Designing a nanobody against a Jeotgalibacillus DUF1033 family protein

Target sequence: MWRIVQLKSDAEPWWFLDGWESDIVKEWTFETKKDSFTFYKELMEEQLLKYEKVRVKRGTQSAFWNADEFFFCDDCDEDLQVYHGFILFQQQMPFTKNHMTDDEKRFFDSIFTQQKEA

Starting nanobody: EVQLVESGGGLVQPGGSLRLSCAASGRTFRISIMAWYRQAPGKGRELVAGIDPSGRTLYADSVKGRFTISRDNAKNTLYLQMNSLRPEDTAVYYCAAAVVSGRRIIVVDDDDMDYWGQGTLVTVSS

Predicted starting complex, target first:
């Protein structure tokens, strides 16, 4: 079982802070790896059109944001950056570069390789 | 720019307690994820505990229930309370901050933290 989750949070998705599951706003499930990979790519391409900033860790853990979108944190009395995060799961475990074949690494790297900062 | 200065390390007996402090400079402390890492002799650096601005935490399994991370945003200070210390907790402890800003995509990145302190040594031995 393959799963993609979308989070809306003041923390990037790769931290897995205690209680992080409460930040999940959407999820998709897939029976096959192939369908999940195709959907993930299309989802990332959609986010790249919508958000000006992106950071990706371990191939499949992504955070997208616009600098002007904030949460106000009552407990810390600060405006905190809103992140739109995405995680790809194989069953209950994050699927990351450590679990990929070389072809799979190239697939996920290619999603973002045309994104230049220059 | 973030500057991180650890203090509170020292020699302590097994079963003892120690409190580490990390003084942080700059406004970004209050909005950053902060963490403690440690590095034992001959080993890689490992995450011990992390905390976000609102107080959500994470802990390595090896320290869960014994260590408590906390932050005081008014003083720009990060803390690690270490109780029930064991000889395997002997390490240099580092304060670290993740400042997530920038406009680039980082496709391969094993480092989660952007700034590091110089470290403080904790020795647990009888």
């Amino acid at each position: 079982m393959w799963r993609i989750v979308q989070l809306k949070s003041d923390a990037e998705p790769w931290w897995f802070l205690d209680g992080w599951e409460s930040d999940i706003v959407k999820e998709w499930t897939f029976e096959t790896k192939k369908d999940s990979f195709t959907f993930y790519k299309e989802l990332m391409e959609e986010q790249l059109l919508k958000y000006e900033k992106v950071r990706v860790k371990r191939g499949t853990q992504s955070a997208f944001w616009n600098a002007d979108e904030f949460f106000f944190c009552d407990d810390c009395d600060e405006d905190l950056q809103v992140y739109h995060g995405f995680i790809l799961f194989q069953q209950q475990m994050p699927f990351t570069k450590n679990h990929m074949t070389d072809d799979e690494k190239r697939f996920f790297d290619s999603i973002f390789t045309q994104q230049k900062e220059a | 720019e973030v500057q991180l200065v650890e203090s509170g390390g020292g020699l302590v007996q097994p079963g003892g307690s120690l409190r580490l402090s990390c003084a942080a400079s700059g406004r970004t402390f209050r909005i950053s994820i902060m963490a403690w890492y440690r590095q034992a002799p001959g080993k890689g650096r490992e995450l011990v505990a992390g905390i976000d601005p609102s107080g959500r935490t994470l802990y390595a399994d090896s320290v869960k229930g014994r260590f408590t991370i906390s932050r005081d945003n008014a003083k720009n200070t990060l803390y690690l309370q270490m109780n029930s210390l064991r000889p395997e907790d002997t390490a240099v402890y580092y304060c670290a901050a993740a400042v997530v800003s920038g406009r680039r995509i980082i496709v391969v990145d094993d480092d989660d933290m952007d700034y590091w302190g110089q470290g403080t040594l904790v020795t647990v031995s009888s």

The target site combines a hydrophobic patch, Trp15 and Leu17, with acidic residues (Asp10, Asp23, Glu78) and a basic stretch (Arg55, Lys57, Arg58) running from a strand into a loop. Numbering is sequential along each chain, without an antibody scheme. Every structure here is modelled, and every effect on binding is predicted from those models, not measured.

Each mutant makes changes to the baseline, the best binder so far.

1. Q: Binder Arg56 in CDR2 forms salt bridges with target Asp10 and Asp23, hydrogen-bonds to Ser9 and rests on Leu17. Binder Arg103 in CDR3 grazes target Lys53. Can I make R56E and R103T without losing binding? A: No, predicted binding drops sharply, and the baseline stays. No reliable pose emerges. Glutamate at 56 probably meets repulsion from the acids that attract arginine.

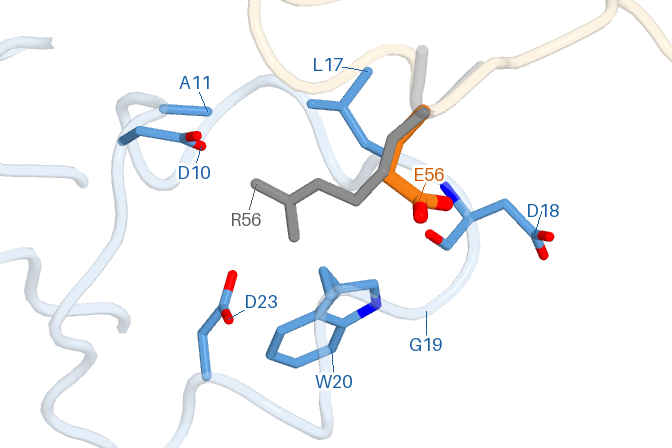
R56E overlaid on the baseline pose near target Asp10, Leu17 and Asp23, with the old side chain gray, the new orange and target residues blue. These views use one predicted model apiece and draw its polar contacts as dashes; the text goes by what most predictions agree on, which may be fewer bonds.

2. Q: Binder Ile31 in CDR1 lies against target Glu78 and Leu80, while binder Asp109 in CDR3 pairs with target Arg55 and Lys57. Should I expect I31K with D109E to boost binding? A: No, expect a decline, so neither is kept. Glu109 retains both salt bridges and adds a backbone hydrogen bond to target Val56, but Lys31 touches only target Glu78. Lost hydrophobic contact or a poorer fit of the longer acid may be responsible.

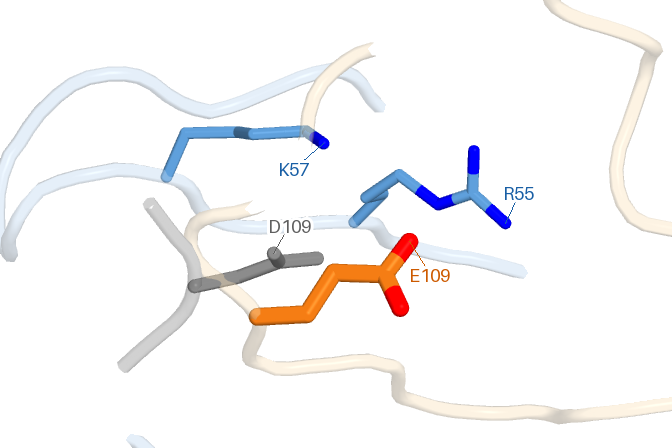
D109E beside target Arg55 and Lys57.

3. Q: Binder Ser32 in CDR1 has no stable partner, and Ile105 in CDR3 only brushes target Val54 and Glu117. What consequence do S32N and I105L have? A: Predicted binding becomes stronger, and both enter the baseline. Asn32 hydrogen-bonds to the backbone of target Asp10, and Leu105 pairs backbones with target Val54. Binder Ser54 and Val100 gain target Asp10 and Gln81 respectively, although binder Arg30 and Ile31 lose their packing. The added hydrogen bonds plausibly outweigh that loss.

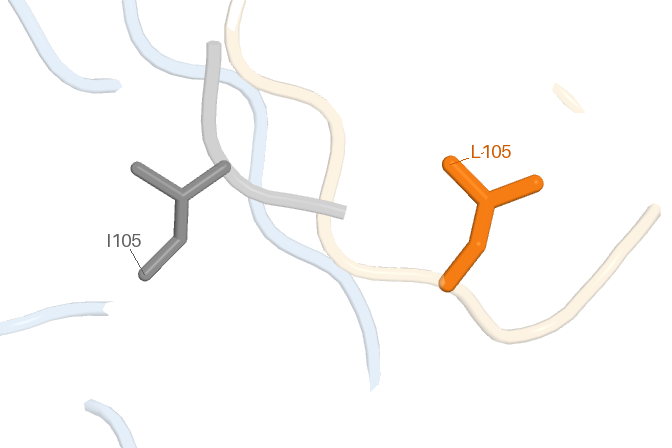
I105L with the old binder overlaid on the new pose, and no target residue near enough to draw.

4. Q: In CDR3, Val99 grazes target Arg55, while binder Asp112 rests on target Trp15 and pairs with Arg58. Does the V99E, D112Y mutant bind more tightly or more loosely than the baseline? A: More loosely, by prediction, so it is dropped. Both new residues merely brush target Arg55. Binder Asp109 loses its salt bridges, and binder Asp111 its bond to target Lys57, suggesting that the bulky tyrosine displaces this acidic segment.

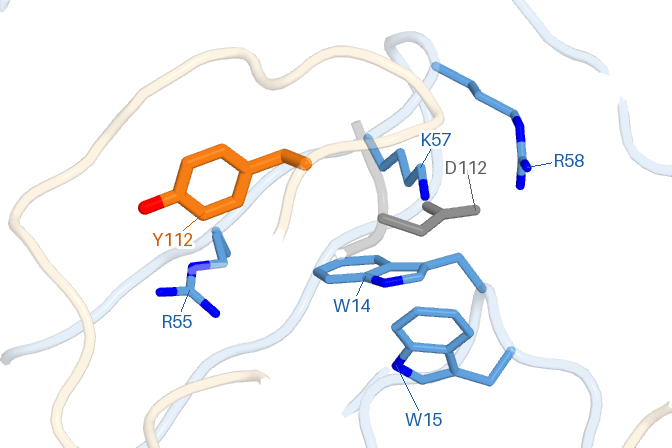
D112Y near target Trp15, Arg55, Lys57 and Arg58.

5. Q: Binder Pro53 in CDR2 sits against target Leu80, and binder Leu105 pairs backbones with target Val54. Can I make P53V and L105I without losing binding? A: Yes, predicted binding holds about steady, though the baseline stays. Val53 touches target Glu78 and Leu80, and Ile105 keeps the backbone bond, while binder Gly102 loses its bond to target Lys53. Leucine at 105 seems dispensable, hinting that S32N matters more in mutant 3, although P53V clouds the comparison.

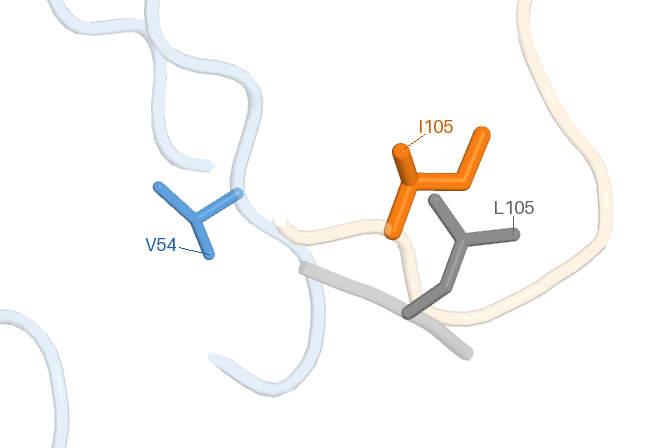
L105I beside target Val54.

6. Q: Binder Ile33 in CDR1 leans on target Trp15. Binder Asp109 bridges to target Arg55 and Lys57 and pairs backbones with Val56. Should I expect I33M with D109W to boost binding? A: No, expect a steep decline, leaving the baseline in place. The mutant cannot be placed with confidence. Tryptophan removes a complementary charge and adds bulk, a likely cause, though methionine may contribute.

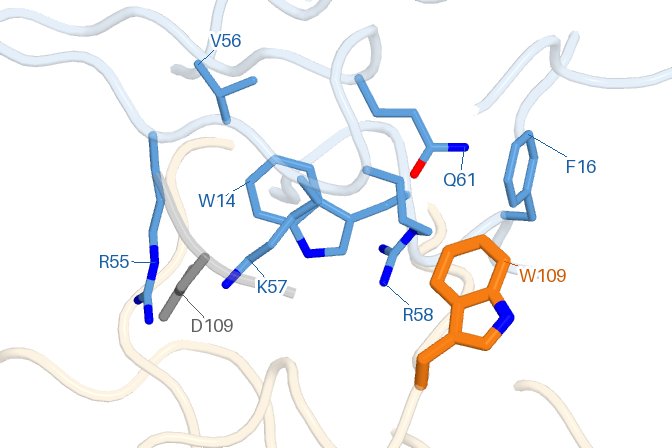
D109W overlaid on the baseline pose near target Arg55, Val56 and Lys57.

7. Q: Binder Leu105 bonds to the backbone of target Val54, on the strand where binder Asp109 holds target Arg55 and Lys57. What do L105F and D109I do to binding? A: It is predicted to weaken, so neither is kept. Phe105 has no lasting contact, and Ile109 simply lies against target Arg55. Binder Ile33 gains target Leu17, but hydrophobic contact apparently cannot replace the lost salt bridges and backbone bonds.

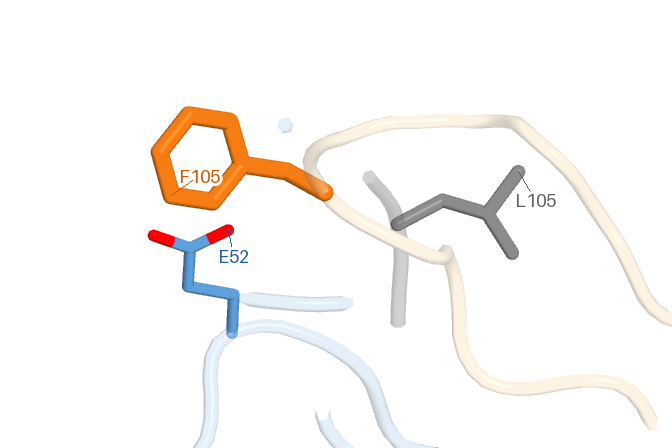
L105F near target Glu52.

8. Q: Binder Asp52 in CDR2 touches target Leu17 and sits near the like-charged Asp10. Binder Ile106 in CDR3 touches target Val54. Does the D52M, I106M mutant bind more tightly or more loosely? A: Neither; predicted binding is about equal, and the baseline stays. Met52 contacts target Ala11 and Leu17, and Met106 reaches target Phe112 as well as Val54. Extra packing and relieved repulsion may be offset by binder Asn32 losing its bond to target Asp10.

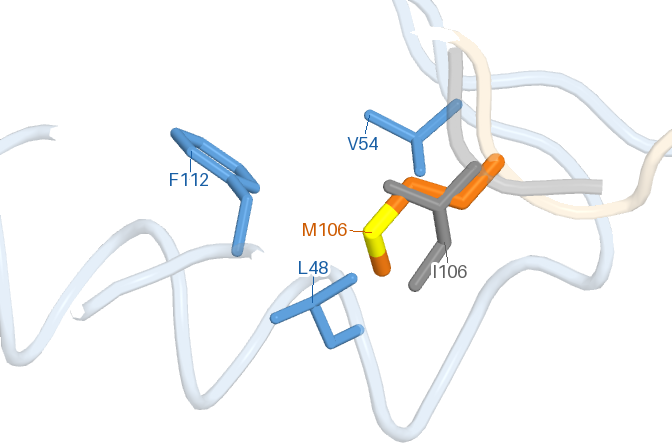
I106M among target Leu48, Val54 and Phe112.

9. Q: In CDR3, the backbone of Asp111 bonds to target Lys57, and binder Asp114 pairs with target Arg55. Can I make D111Y and D114I without losing binding? A: No, predicted binding falls steeply, and both are discarded. Tyr111's backbone bonds to target Arg55 instead, and Ile114 finds no steady partner. Binder Asp109 loses both salt bridges, and binder Asp112 leaves target Trp15. These aspartates appear to work as a unit.

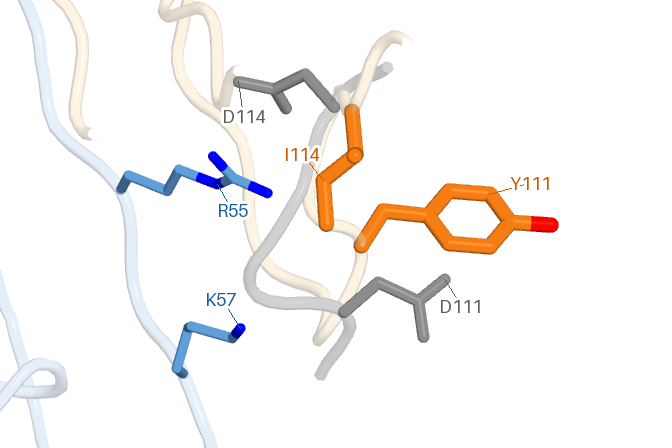
D111Y and D114I beside target Arg55 and Lys57.

10. Q: Binder Arg104 in CDR3 skims target Glu52 and Lys53, while binder Asp112 engages target Trp15 and Arg58. Should I expect R104K with D112S to boost binding? A: No, expect a decline; the baseline stands. Lys104 only grazes target Lys53, and Ser112 target Lys57. Binder Asp109 loses target Arg55, and binder Asp111 its bond to target Lys57. Since small serine and large tyrosine at 112 both accompany declines, missing charge is a likelier explanation than bulk.

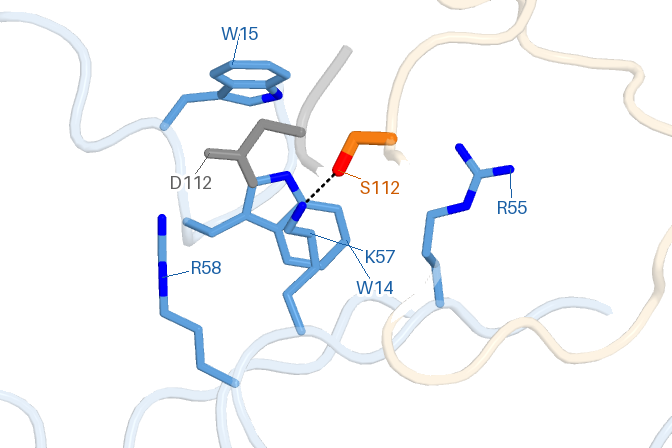
D112S near target Trp15, Arg55, Lys57 and Arg58.

11. Q: Binder Arg56 bridges target Asp10 and Asp23 and lies on Leu17, while binder Arg104 scarcely reaches target Glu52 and Lys53. What consequence do R56N and R104H have? A: Predicted binding becomes much weaker, and neither is kept. The model finds no dependable pose. Read alongside mutant 1, this suggests that losing arginine's charge and reach is costly even without added repulsion.

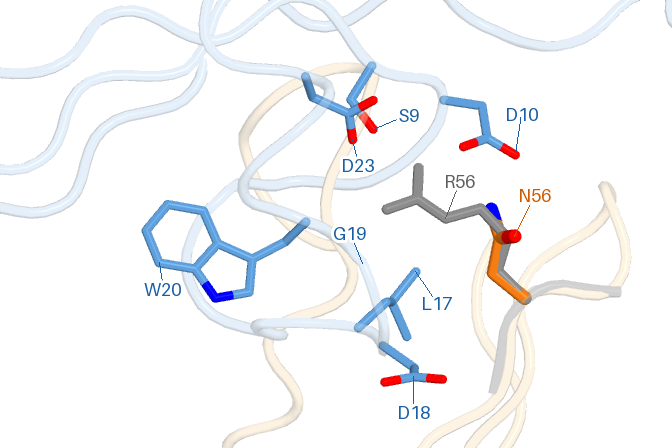
R56N overlaid on the baseline pose near target Asp10, Leu17 and Asp23.

12. Q: In CDR3, the backbone of Gly102 bonds to target Lys53, and binder Asp110 nestles against target Arg58 with hydrogen bonds. Does the G102I, D110A mutant bind more tightly or more loosely? A: Far more loosely, by prediction, so the baseline stays. The pose is too uncertain to read. Isoleucine may restrict a backbone shape that glycine allows, and alanine cannot make aspartate's side-chain hydrogen bond.

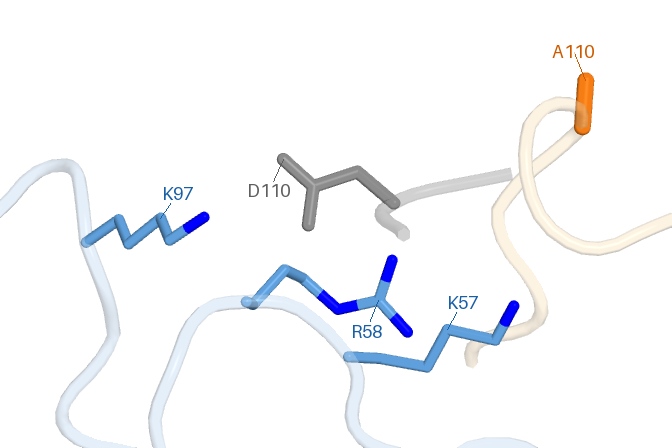
D110A overlaid on the baseline pose near target Lys57, Arg58 and Lys97.

13. Q: In CDR3, Ser101 rests on target Trp65, and binder Val108 on target Val56. Can I make S101N and V108Y without losing binding? A: No, a large drop is predicted, and both are discarded. Asn101 hardly reaches target Trp65, while Tyr108 leaves target Val56 to touch and hydrogen-bond with the target's own Asp109. Lost packing may contribute, but the contacts do not explain so large a drop.

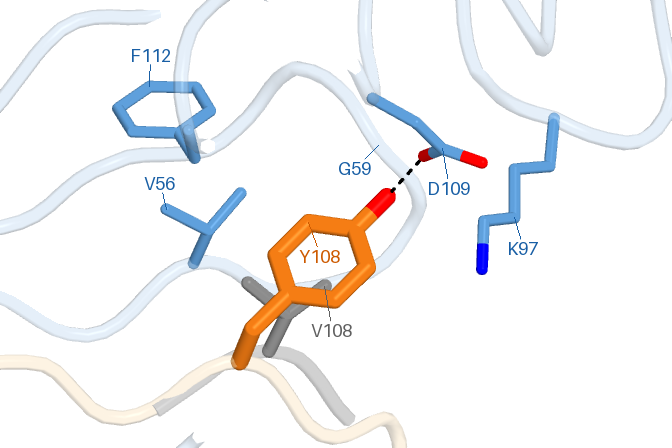
V108Y among target Val56, Lys97, Asp109 and Phe112.

14. Q: Binder Pro53 and Val108 make hydrophobic contacts with target Leu80 and Val56 respectively. Should I expect P53R with V108D to boost binding? A: Yes, a large boost is predicted, and both enter the baseline. Arg53 keeps target Leu80 and adds a salt bridge to Glu78. Asp108 bridges to target Lys97, pairs backbones with Val56 and bonds to the backbone of Gly59, despite the target's Asp109 nearby. Binder Ala98 also gains target Trp15. Each new charge finds an opposite one, which probably explains the gain, though their shares cannot be separated.

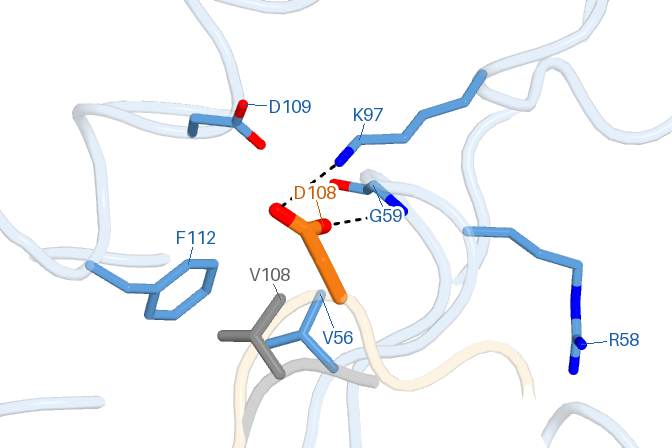
V108D among target Val56, Gly59, Lys97 and Asp109.

15. Q: Binder Asp112 touches target Trp15 and pairs with Arg58, while binder Asp114 pairs with target Arg55. What do D112S and D114F do to binding? A: It is predicted to weaken greatly, so neither is kept. Ser112 has no stable contact, and Phe114 settles on target Trp15. Elsewhere, CDR1 gains contacts while binder Arg53, Ser54 and Ala98 lose some. Aromatic packing seems a poor substitute for the salt bridges.

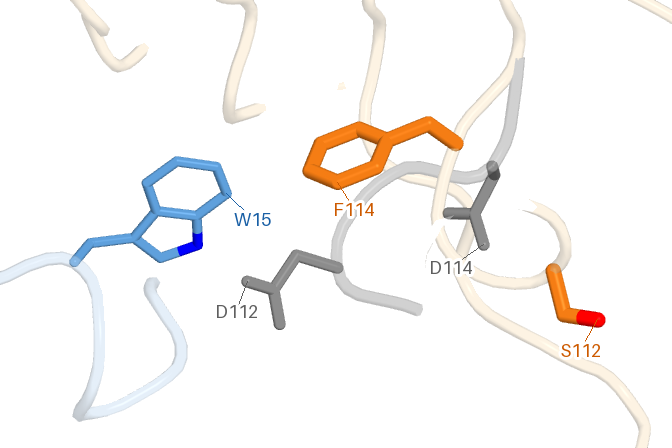
D112S and D114F near target Trp15, with the old binder overlaid on the new pose.

The best design is mutant 14, which carries S32N, P53R, I105L and V108D. Its interface is confidently modelled, and its predicted binding is far better than that of the starting nanobody.

Final sequence: EVQLVESGGGLVQPGGSLRLSCAASGRTFRINIMAWYRQAPGKGRELVAGIDRSGRTLYADSVKGRFTISRDNAKNTLYLQMNSLRPEDTAVYYCAAAVVSGRRLIVDDDDDMDYWGQGTLVTVSS

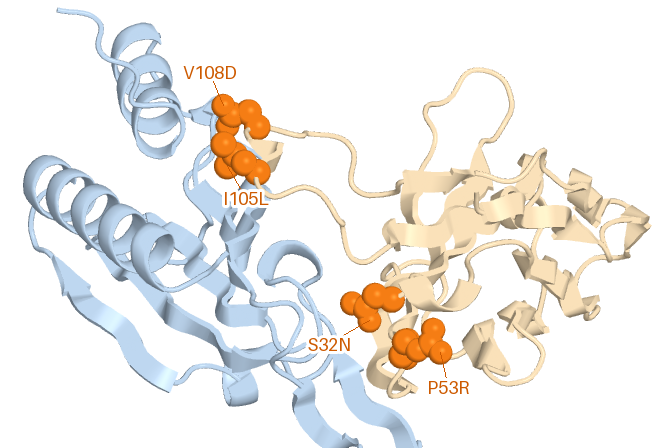
The final complex, with the target pale blue, the binder pale orange and side chains that differ from the start as orange spheres.

The predictions favor a binder that matches the target's charges patch by patch, though paired changes make each position's role an inference. In CDR2, that means long, positive side chains: Arg56 for target Asp10 and Asp23, and Arg53 for target Glu78. In CDR3, it means aspartates at 108 to 112 and 114, facing target Arg55, Lys57, Arg58 and Lys97.

Around these charges, the favored design pairs its CDR3 backbone with target Val54 and Val56, and offers small polar side chains at 32 and 54 to target Asp10. Its hydrophobic Ile33, Leu58, Ala98 and Met113 cover target Trp15. Methionine at 52 and 106 appears tolerated, as does leucine or isoleucine at 105. The predictions argue against replacing Arg56 or trading the CDR3 acids for neutral side chains and, less clearly, against bulk at 102 or aromatic rings at 105 and 108.